# Minibinder design against a histidine phosphatase family protein

The target is a histidine phosphatase family protein from Candidatus Uhrbacteria.

Target sequence: MKFHLVLSRHTQTHWNAQCRYSGQADVPLDDTGILQADDLGEKLSSHSLLFIYSSDLIRAVSTAQAIAKKQKLRIQVRTDMRLREVHAGEITGLTKTDADLRFPAPHFSTHHTEFDFRSIGGESALQVRGRLHDFFHDLASTHHDLVMTGPHILLMGHGSAFRHFLTHHGHVWNLPQGGFQIVTLDFPLRKEL

Starting minibinder: SVKEEMRALIRYIKKNRDSLSPAERRLYLMFLRIWLREYRSQGGDGDEAASVQAFLDAEEADL

Modelled complex:
Amino acid sequence: MKFHLVLSRHTQTHWNAQCRYSGQADVPLDDTGILQADDLGEKLSSHSLLFIYSSDLIRAVSTAQAIAKKQKLRIQVRTDMRLREVHAGEITGLTKTDADLRFPAPHFSTHHTEFDFRSIGGESALQVRGRLHDFFHDLASTHHDLVMTGPHILLMGHGSAFRHFLTHHGHVWNLPQGGFQIVTLDFPLRKEL
Amino acid sequence: SVKEEMRALIRYIKKNRDSLSPAERRLYLMFLRIWLREYRSQGGDGDEAASVQAFLDAEEADL
């Protein structure tokens, strides 16, 4: 069963501009990010969205609300914690430079295939895949009627979590911050990862 | 809420009836049907659900 989805990443925060790891800290959009969210909403206004799901982190909600505001139809933003960014534990709030100095092991990088932040209070790659797998299967079960139509579901999420999930399932990663990528997921997804 | 989404879509269809293409109208009726199913599954008010269903039936008879 194939599902066409619009995946989107929230726009800029102050921590993004400072090259700091955000993790699950509830960092809001900065002034640039607010403008970028309006531009993203304009770009997506030609898409007929029926559902908008978002990470419950405020930077994602604010971006998703800007998209909803530009839709012809009144669309509520529905939040789900399973769409959150990787919990990066103690590297949260550090610059890349400071994080690399304090935590040099390769598995403390979200670009590592099997990253693992559990020893510093965060999540492993397996945990991130698990919660996203559960979310996507619930989504497909709930919205099976949207099979064979153009993308009518937008998911607002985060760079590291979406990149890890998409690349793990063999999809090309082409989702910039403050942008979107249309992906087709073939269900059921492989459970073991 | 799903109720607010349904009400807004019904108003939009009524307001734009003469300007919507047949394809756009079919798409929006499909959206309304999907939201009505979600509303019912969440224990939505029976009178509201029946009102939305009656609107759908009337619009689909004109397709």

Every structure and binding effect described here is a computational prediction, not a measurement.

## Glu24 to Gln, Met30 to Ile and Trp35 to Leu

This candidate carries Glu24 to Gln, Met30 to Ile and Trp35 to Leu, all in the binder's second helix, and is predicted to enhance affinity greatly over the starting design. It becomes the current lead.

Trp35 lies against the target's Leu50, Phe51 and Ile75, whereas the smaller Leu touches only Phe51. Ile30 trades the methionine's contact with target Thr149 for Asp145 and Leu146. Position 24 gives up a glancing contact with target Lys72. Nearby, the binder's Leu27 and Tyr28 both gain target Leu50, and its Glu5 gains a hydrogen bond to target Gln76, while its Phe31 and Ile34 lose some contacts. Removing the bulky indole may let the helix seat better, but the three mutations come together and none can be credited alone.

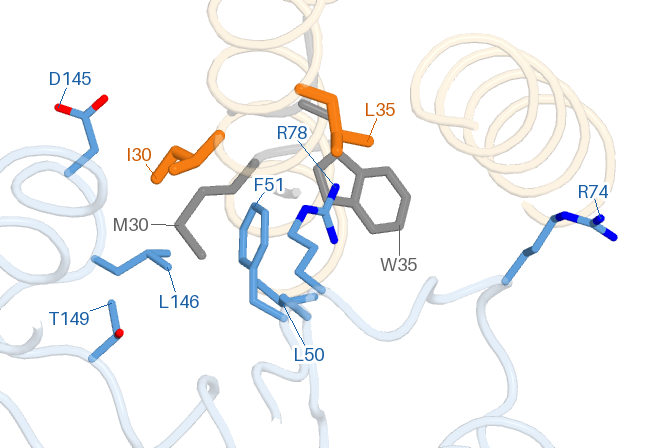
Trp35 to Leu and Met30 to Ile near target Leu50, Phe51, Asp145, Leu146 and Thr149, with old side chains in gray, new ones in orange and target residues in blue. These views use one predicted model apiece and draw its polar contacts as dashes; some don't hold up in repeat predictions, and the text doesn't count them.

## Phe31 to His

For Phe31 to His, in the binder's second helix, the model gives improved binding. This candidate becomes the current lead.

Phe31 sits among the target's Leu50, Phe51 and Leu73. His keeps the first two contacts, while the one with Leu73 drops out of this model, as does that of the binder's Ile30 with target Leu146. These losses do not explain the gain. Histidine is a smaller ring that can also form hydrogen bonds, which may suit a site where the target presents backbone as well as hydrophobic side chains.

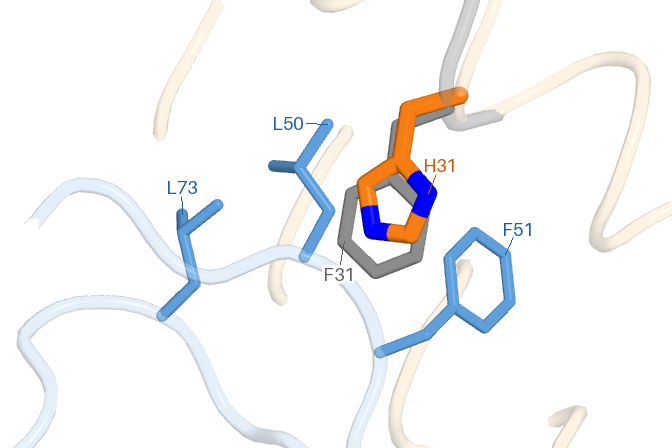
Phe31 to His beside target Leu50, Phe51 and Leu73.

## Leu9 to Ala and Ile34 to Thr

The predicted consequence of Leu9 to Ala, in the binder's first helix, and Ile34 to Thr, in its second, is a gain in complex formation. Both are carried forward in the current lead.

Leu9 rests on target Leu73, which Ala only grazes. Thr34 keeps the isoleucine's contact with target Phe51 but lets go of Leu146. Meanwhile the binder's Tyr12 reaches target Lys72, and its Ile30 regains Leu146. Smaller side chains may give their neighbors room to settle, though the share of each mutation is unknown. In models of this lead, the binder's His31 also touches target Leu73 and hydrogen-bonds to the backbone of Leu50.

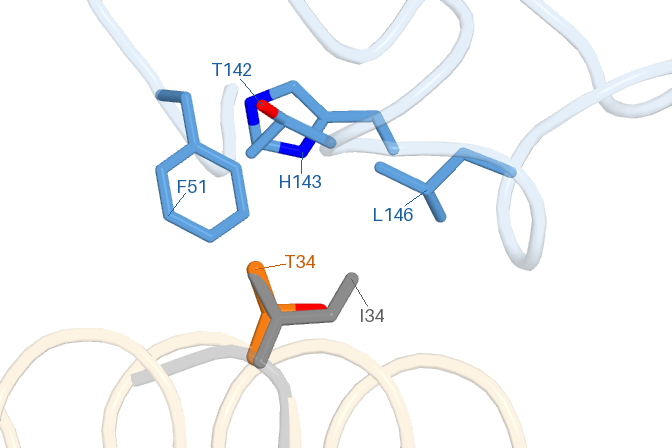
Ile34 to Thr near target Phe51, Thr142, His143 and Leu146.

## Glu5 to Asp

When it comes to Glu5 to Asp, in the binder's first helix, predicted binding gets much worse. The current lead stays.

Glu5 lies along the target's Ile75 and Gln76, hydrogen-bonds to the Gln76 backbone and forms a salt bridge with Arg78. Asp gives up all of this and pairs with target Arg74 instead. The binder's Leu35 also comes away from target Phe51. The charge is the same and the side chain is only one methylene shorter, so reach appears to matter here.

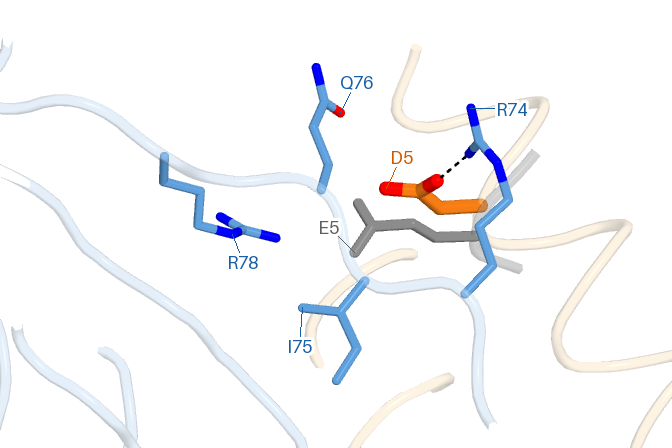
Glu5 to Asp beside target Arg74, Ile75, Gln76 and Arg78.

## Glu5 to Asp and Ala8 to Asn

Glu5 to Asp together with Ala8 to Asn, both in the binder's first helix, is predicted to disfavor binding. Neither is kept.

Asp5 still touches target Gln76, but without the backbone hydrogen bond, the Ile75 contact or the Arg78 salt bridge. Asn8 leans on target Arg74 just as Ala does. A new salt bridge between the binder's Arg33 and target Asp145 may soften the loss, but the candidate still falls short of the current lead.

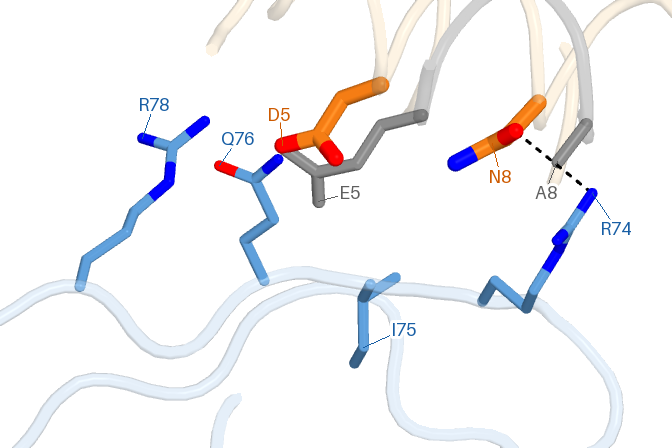
Glu5 to Asp and Ala8 to Asn beside target Arg74, Ile75, Gln76 and Arg78.

## Gln42 to Glu

With Gln42 to Glu, in the binder's second helix, binding is expected to stay about level with the current lead. The mutation is not adopted.

Neither side chain makes lasting contact with the target, so the added negative charge apparently has no partner there to attract or repel.

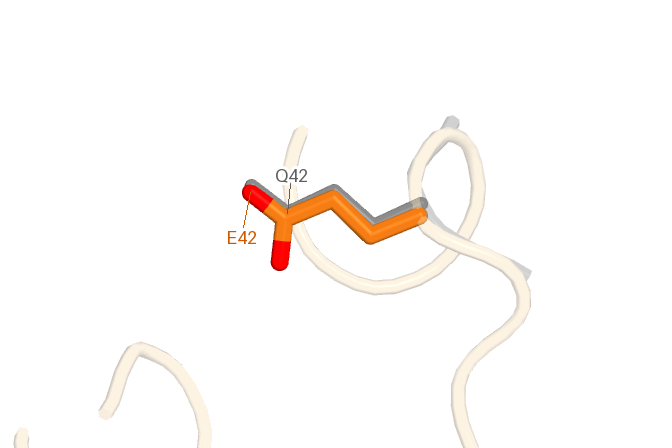
Gln42 to Glu, with no target residue close enough to be drawn.

## Ser1 to Trp, Glu4 to Ile and Leu35 to Ile

The combination of Ser1 to Trp, Glu4 to Ile and Leu35 to Ile is predicted to reduce affinity. The current lead is unchanged.

At the binder's N-terminus, Trp1 spreads over target Gln76 and Arg78, replacing the hydrogen bond from the Ser1 backbone to Gln76. In the first helix, Ile4 stays against target Arg74 but cannot form the glutamate's salt bridge. In the second, Ile35 touches target Phe51 as Leu does. Trading polar bonds for hydrophobic contact on this arginine-rich surface is a plausible cause, although the branching of Ile35 could also contribute.

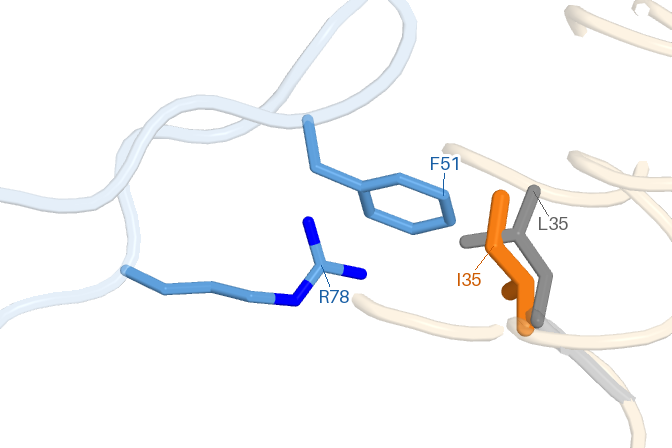
Leu35 to Ile near target Phe51 and Arg78.

## Glu5 to Asp and Glu60 to Ala

The model reports impaired binding for Glu5 to Asp combined with Glu60 to Ala. The candidate is set aside.

Position 60, in the binder's third helix, stays clear of the target with either residue. This time Asp5 keeps both the contact and the backbone hydrogen bond with target Gln76, and it pairs with Arg74, yet it still misses Ile75 and Arg78. This suggests that holding Gln76 is not enough, and that a salt bridge to Arg74 is no substitute for one to Arg78.

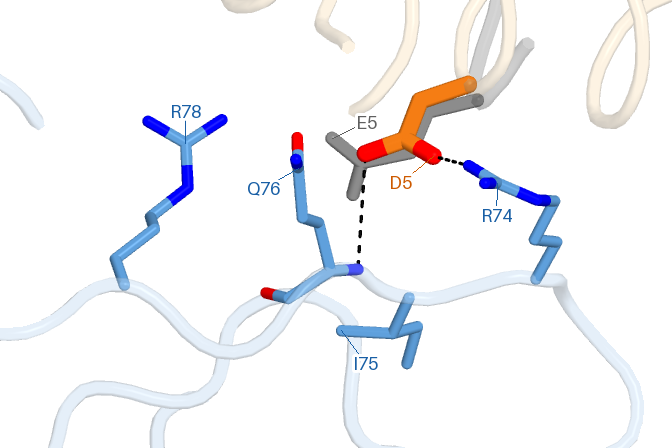
Glu5 to Asp near target Arg74, Ile75, Gln76 and Arg78.

## Ile30 to Leu, Arg33 to Trp and Arg37 to Leu

For Ile30 to Leu, Arg33 to Trp and Arg37 to Leu, along the binder's second helix, the computed consequence is a large loss in complex formation. None is carried forward.

Arg37 forms a salt bridge with target Asp145 and a hydrogen bond to the backbone of Thr142, while Leu37 does not engage the target. Arg33 brushes Asp145, and Trp33 loses even that. Leu30 keeps the contacts with target Asp145 and Leu146. Elsewhere, the binder's His31 loses its hydrogen bond to target Leu50, and its Glu5 touches target Arg74 in place of Ala8. Removing the positive charge opposite Asp145 is the likeliest cause, though it is not tested alone.

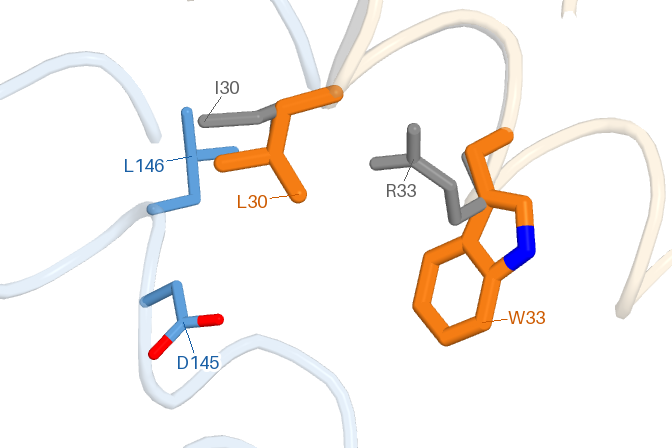
Ile30 to Leu and Arg33 to Trp beside target Asp145 and Leu146.

## Glu5 to Asp and Leu56 to Ile

When Glu5 to Asp is paired with Leu56 to Ile, modelled binding gets much worse. The current lead stands.

Position 56 belongs to the binder's third helix and is away from the interface before and after. Asp5 is left with a salt bridge to target Arg74, having lost Ile75, Gln76 and Arg78. The outcome matches that of Glu5 to Asp alone, which is probably enough to account for it.

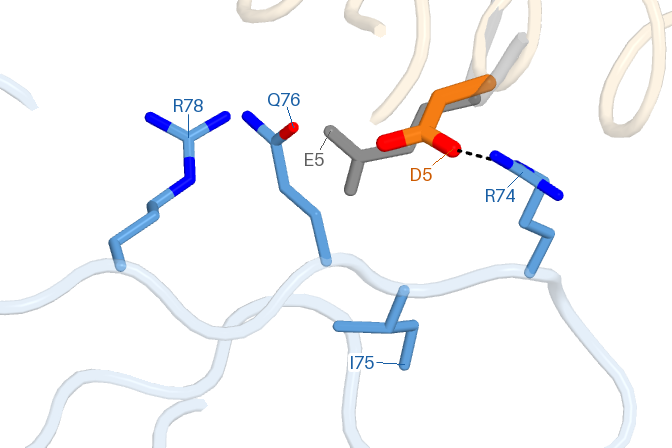
Glu5 to Asp alongside target Arg74, Ile75, Gln76 and Arg78.

## Arg11 to Ala

Arg11 to Ala, in the binder's first helix, has a roughly neutral influence on predicted binding. The current lead keeps Arg.

Although its neighbor Tyr12 lies against the target, position 11 makes no persistent contact as either residue. Its long, charged side chain seems dispensable for the interface.

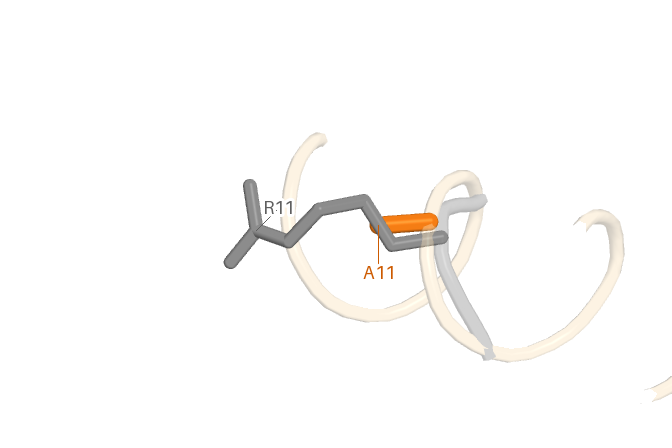
Arg11 to Ala, with no target residue near enough to appear.

## Ser41 to Ala

With Ser41 to Ala, in the binder's second helix, binding is expected to remain about where it is in the current lead. Ser stays.

Neither residue holds on to the target. Alanine generally favors a helix more than serine does, but any such benefit does not show in the prediction.

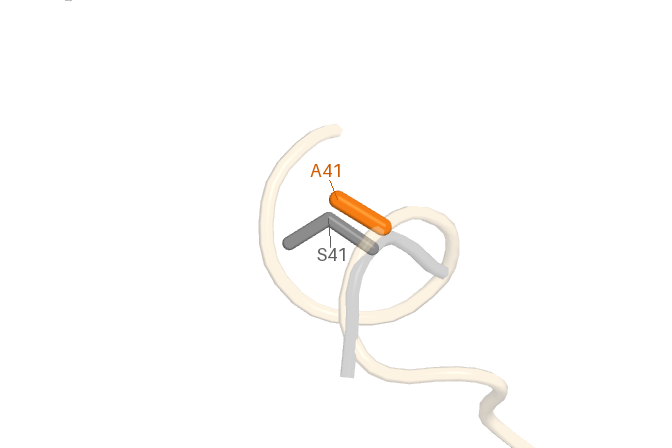
Ser41 to Ala, with no target residue within drawing distance.

## Ser1 to Gln

Ser1 to Gln, at the binder's N-terminus, is predicted to be about neutral for affinity. It is not taken up.

Ser1 hydrogen-bonds to target Gln76 through its backbone. Gln also hydrogen-bonds to Gln76 and rests against it. The extra contact brings no clear benefit, perhaps because a chain end is mobile and exposed to solvent.

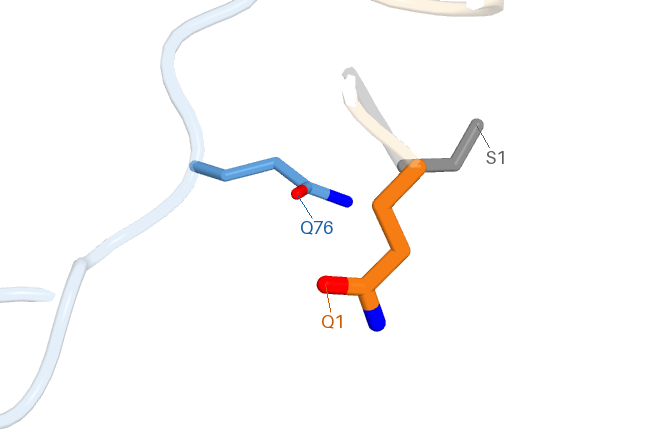
Ser1 to Gln beside target Gln76.

## Ile30 to Met and His31 to Leu

The model gives severely impaired binding for Ile30 to Met with His31 to Leu, in the binder's second helix. Both are dropped.

Met30 touches target Asp145 and Leu146, as Ile does. Leu31 stays against target Leu50 and Phe51, but it loses Leu73 and has no polar group to bond with the Leu50 backbone. The binder's Glu5 also slips off target Ile75. Together with the earlier preference for His over Phe, this suggests that position 31 needs more than hydrophobicity, although the return to Met30 may share the blame.

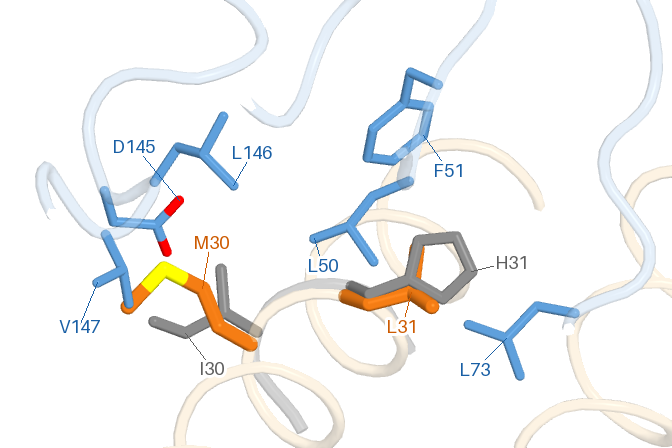
His31 to Leu and Ile30 to Met near target Leu50, Phe51, Leu73, Asp145 and Leu146.

## Glu5 to Asp, His31 to Tyr and Gly46 to Pro

The predicted consequence of Glu5 to Asp, His31 to Tyr and Gly46 to Pro is a large loss in complex formation. The current lead remains.

Tyr31 keeps the contacts with target Leu50, Phe51 and Leu73, but its hydrogen bond goes to the backbone of Arg74 instead of Leu50. Asp5 touches target Gln76 and pairs with Arg74, again missing Ile75 and Arg78, and the binder's Leu35 leaves target Phe51. Position 46, in the binder's third helix, is off the interface either way. Since Glu5 to Asp alone gives a large predicted loss, this candidate says little about Tyr31 or Pro46.

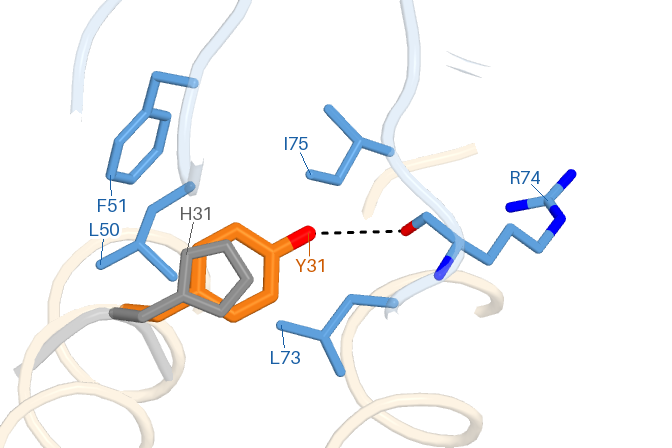
His31 to Tyr among target Leu50, Phe51, Leu73, Arg74 and Ile75.

## Glu5 to Met

When it comes to Glu5 to Met, predicted binding gets much worse. The current lead keeps Glu.

Met is long enough to touch target Gln76, but it loses Ile75 and, without a carboxylate, makes neither the backbone hydrogen bond nor the Arg78 salt bridge. Asp offers charge without length and Met length without charge, so the site appears to need both.

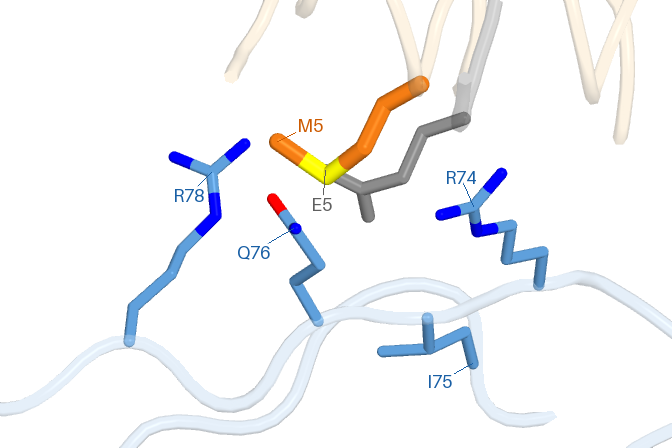
Glu5 to Met beside target Arg74, Ile75, Gln76 and Arg78.

## Glu4 to Gln, Tyr12 to Glu and His31 to Gly

Glu4 to Gln, Tyr12 to Glu and His31 to Gly together disfavor binding in the model. None is retained.

Gln4 loses hold of target Arg74, salt bridge included, and only skims Gln76. Glu12 exchanges the tyrosine's contact with target Lys72 for Arg74, bonding to its backbone while staying on Leu73. Gly31 has no side chain and hardly meets target Leu50 and Phe51.

The binder also shifts. Its Thr34 and Glu38 reach target Thr142, and its Arg37 reaches His144. Its Glu5 loses target Ile75 and the Gln76 backbone bond, and its Ala8 leaves Arg74. The new contacts apparently do not repay the lost ones, and no single mutation can be blamed.

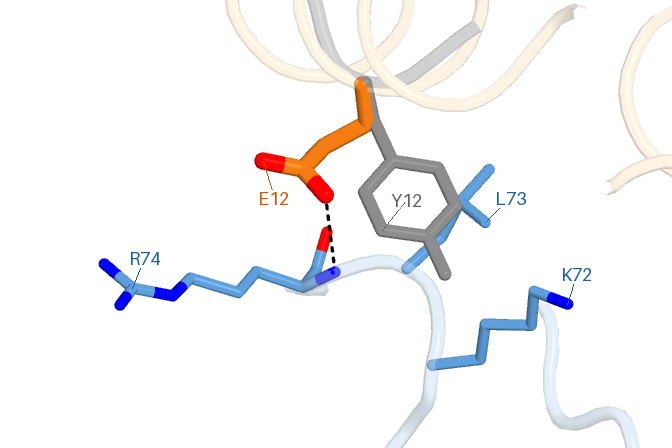
Tyr12 to Glu near target Lys72, Leu73 and Arg74, with the old binder laid onto the new pose.

## Ser1 to Thr

With Ser1 to Thr, binding is expected to stay about level with the current lead. Ser is kept.

Both residues hydrogen-bond to target Gln76 through their own backbone, so the added methyl group probably has little to affect.

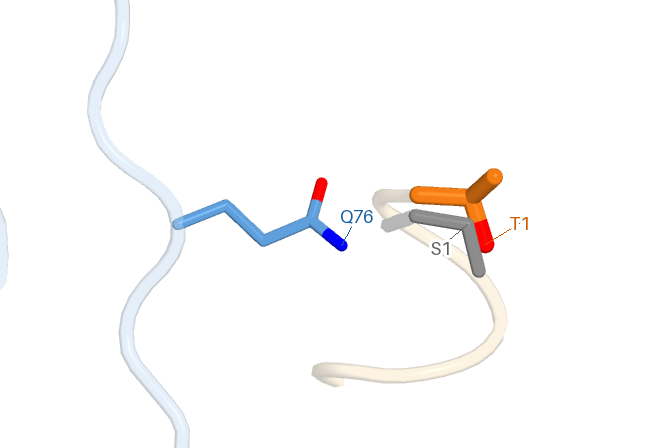
Ser1 to Thr beside target Gln76.

## Final design

The best design overall is the candidate that adds Leu9 to Ala and Ile34 to Thr. It also carries Glu24 to Gln, Met30 to Ile, Phe31 to His and Trp35 to Leu. It is predicted to bind far better than the starting design, and its modelled interface has high confidence.

Final sequence: SVKEEMRAAIRYIKKNRDSLSPAQRRLYLIHLRTLLREYRSQGGDGDEAASVQAFLDAEEADL

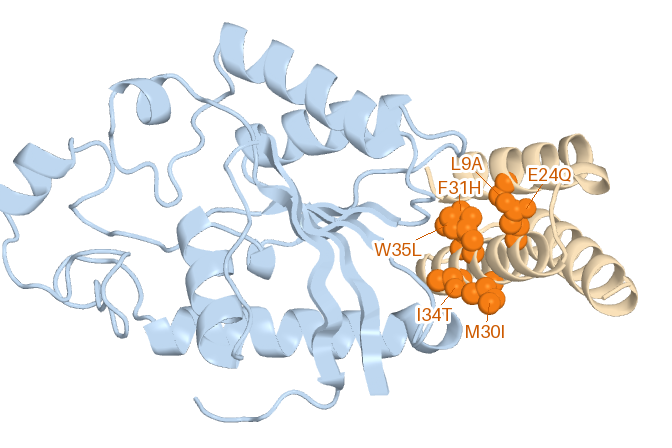
The whole final complex, with the target in pale blue, the binder in pale orange and side chains that differ from the start as orange spheres.

## What the target wants from a binder

The predictions favor a binder that covers the target's hydrophobic patch of Leu50, Phe51 and Leu73 and matches the charges around it. On the binder's first helix, the best-supported requirement is Glu5, an acid long enough to reach target Arg78 while bonding to the Gln76 backbone. Glu4 and Ala8 meet target Arg74, and Tyr12 covers Lys72 and Leu73.

On the binder's second helix, the models favor His31, a compact polar ring that can sit on the patch and bond to the target's Leu50 backbone. Leu27 and Tyr28 add hydrophobic cover, and Ile30 meets target Asp145 and Leu146. Modest side chains, Thr34 and Leu35 against target Phe51 and Ala9 near Leu73, accompany the predicted gains, though only in combinations. The binder's Arg37 and Glu38 pair with target Asp145 and Arg78, respectively.

The predictions argue against shortening or neutralizing the binder's Glu5 and against returning to Phe at position 31. With less certainty, they also disfavor Leu or Gly at 31 and removing the charge from Glu4 or Arg37. Single mutations tried at binder positions 1, 11, 41 and 42 make little predicted difference.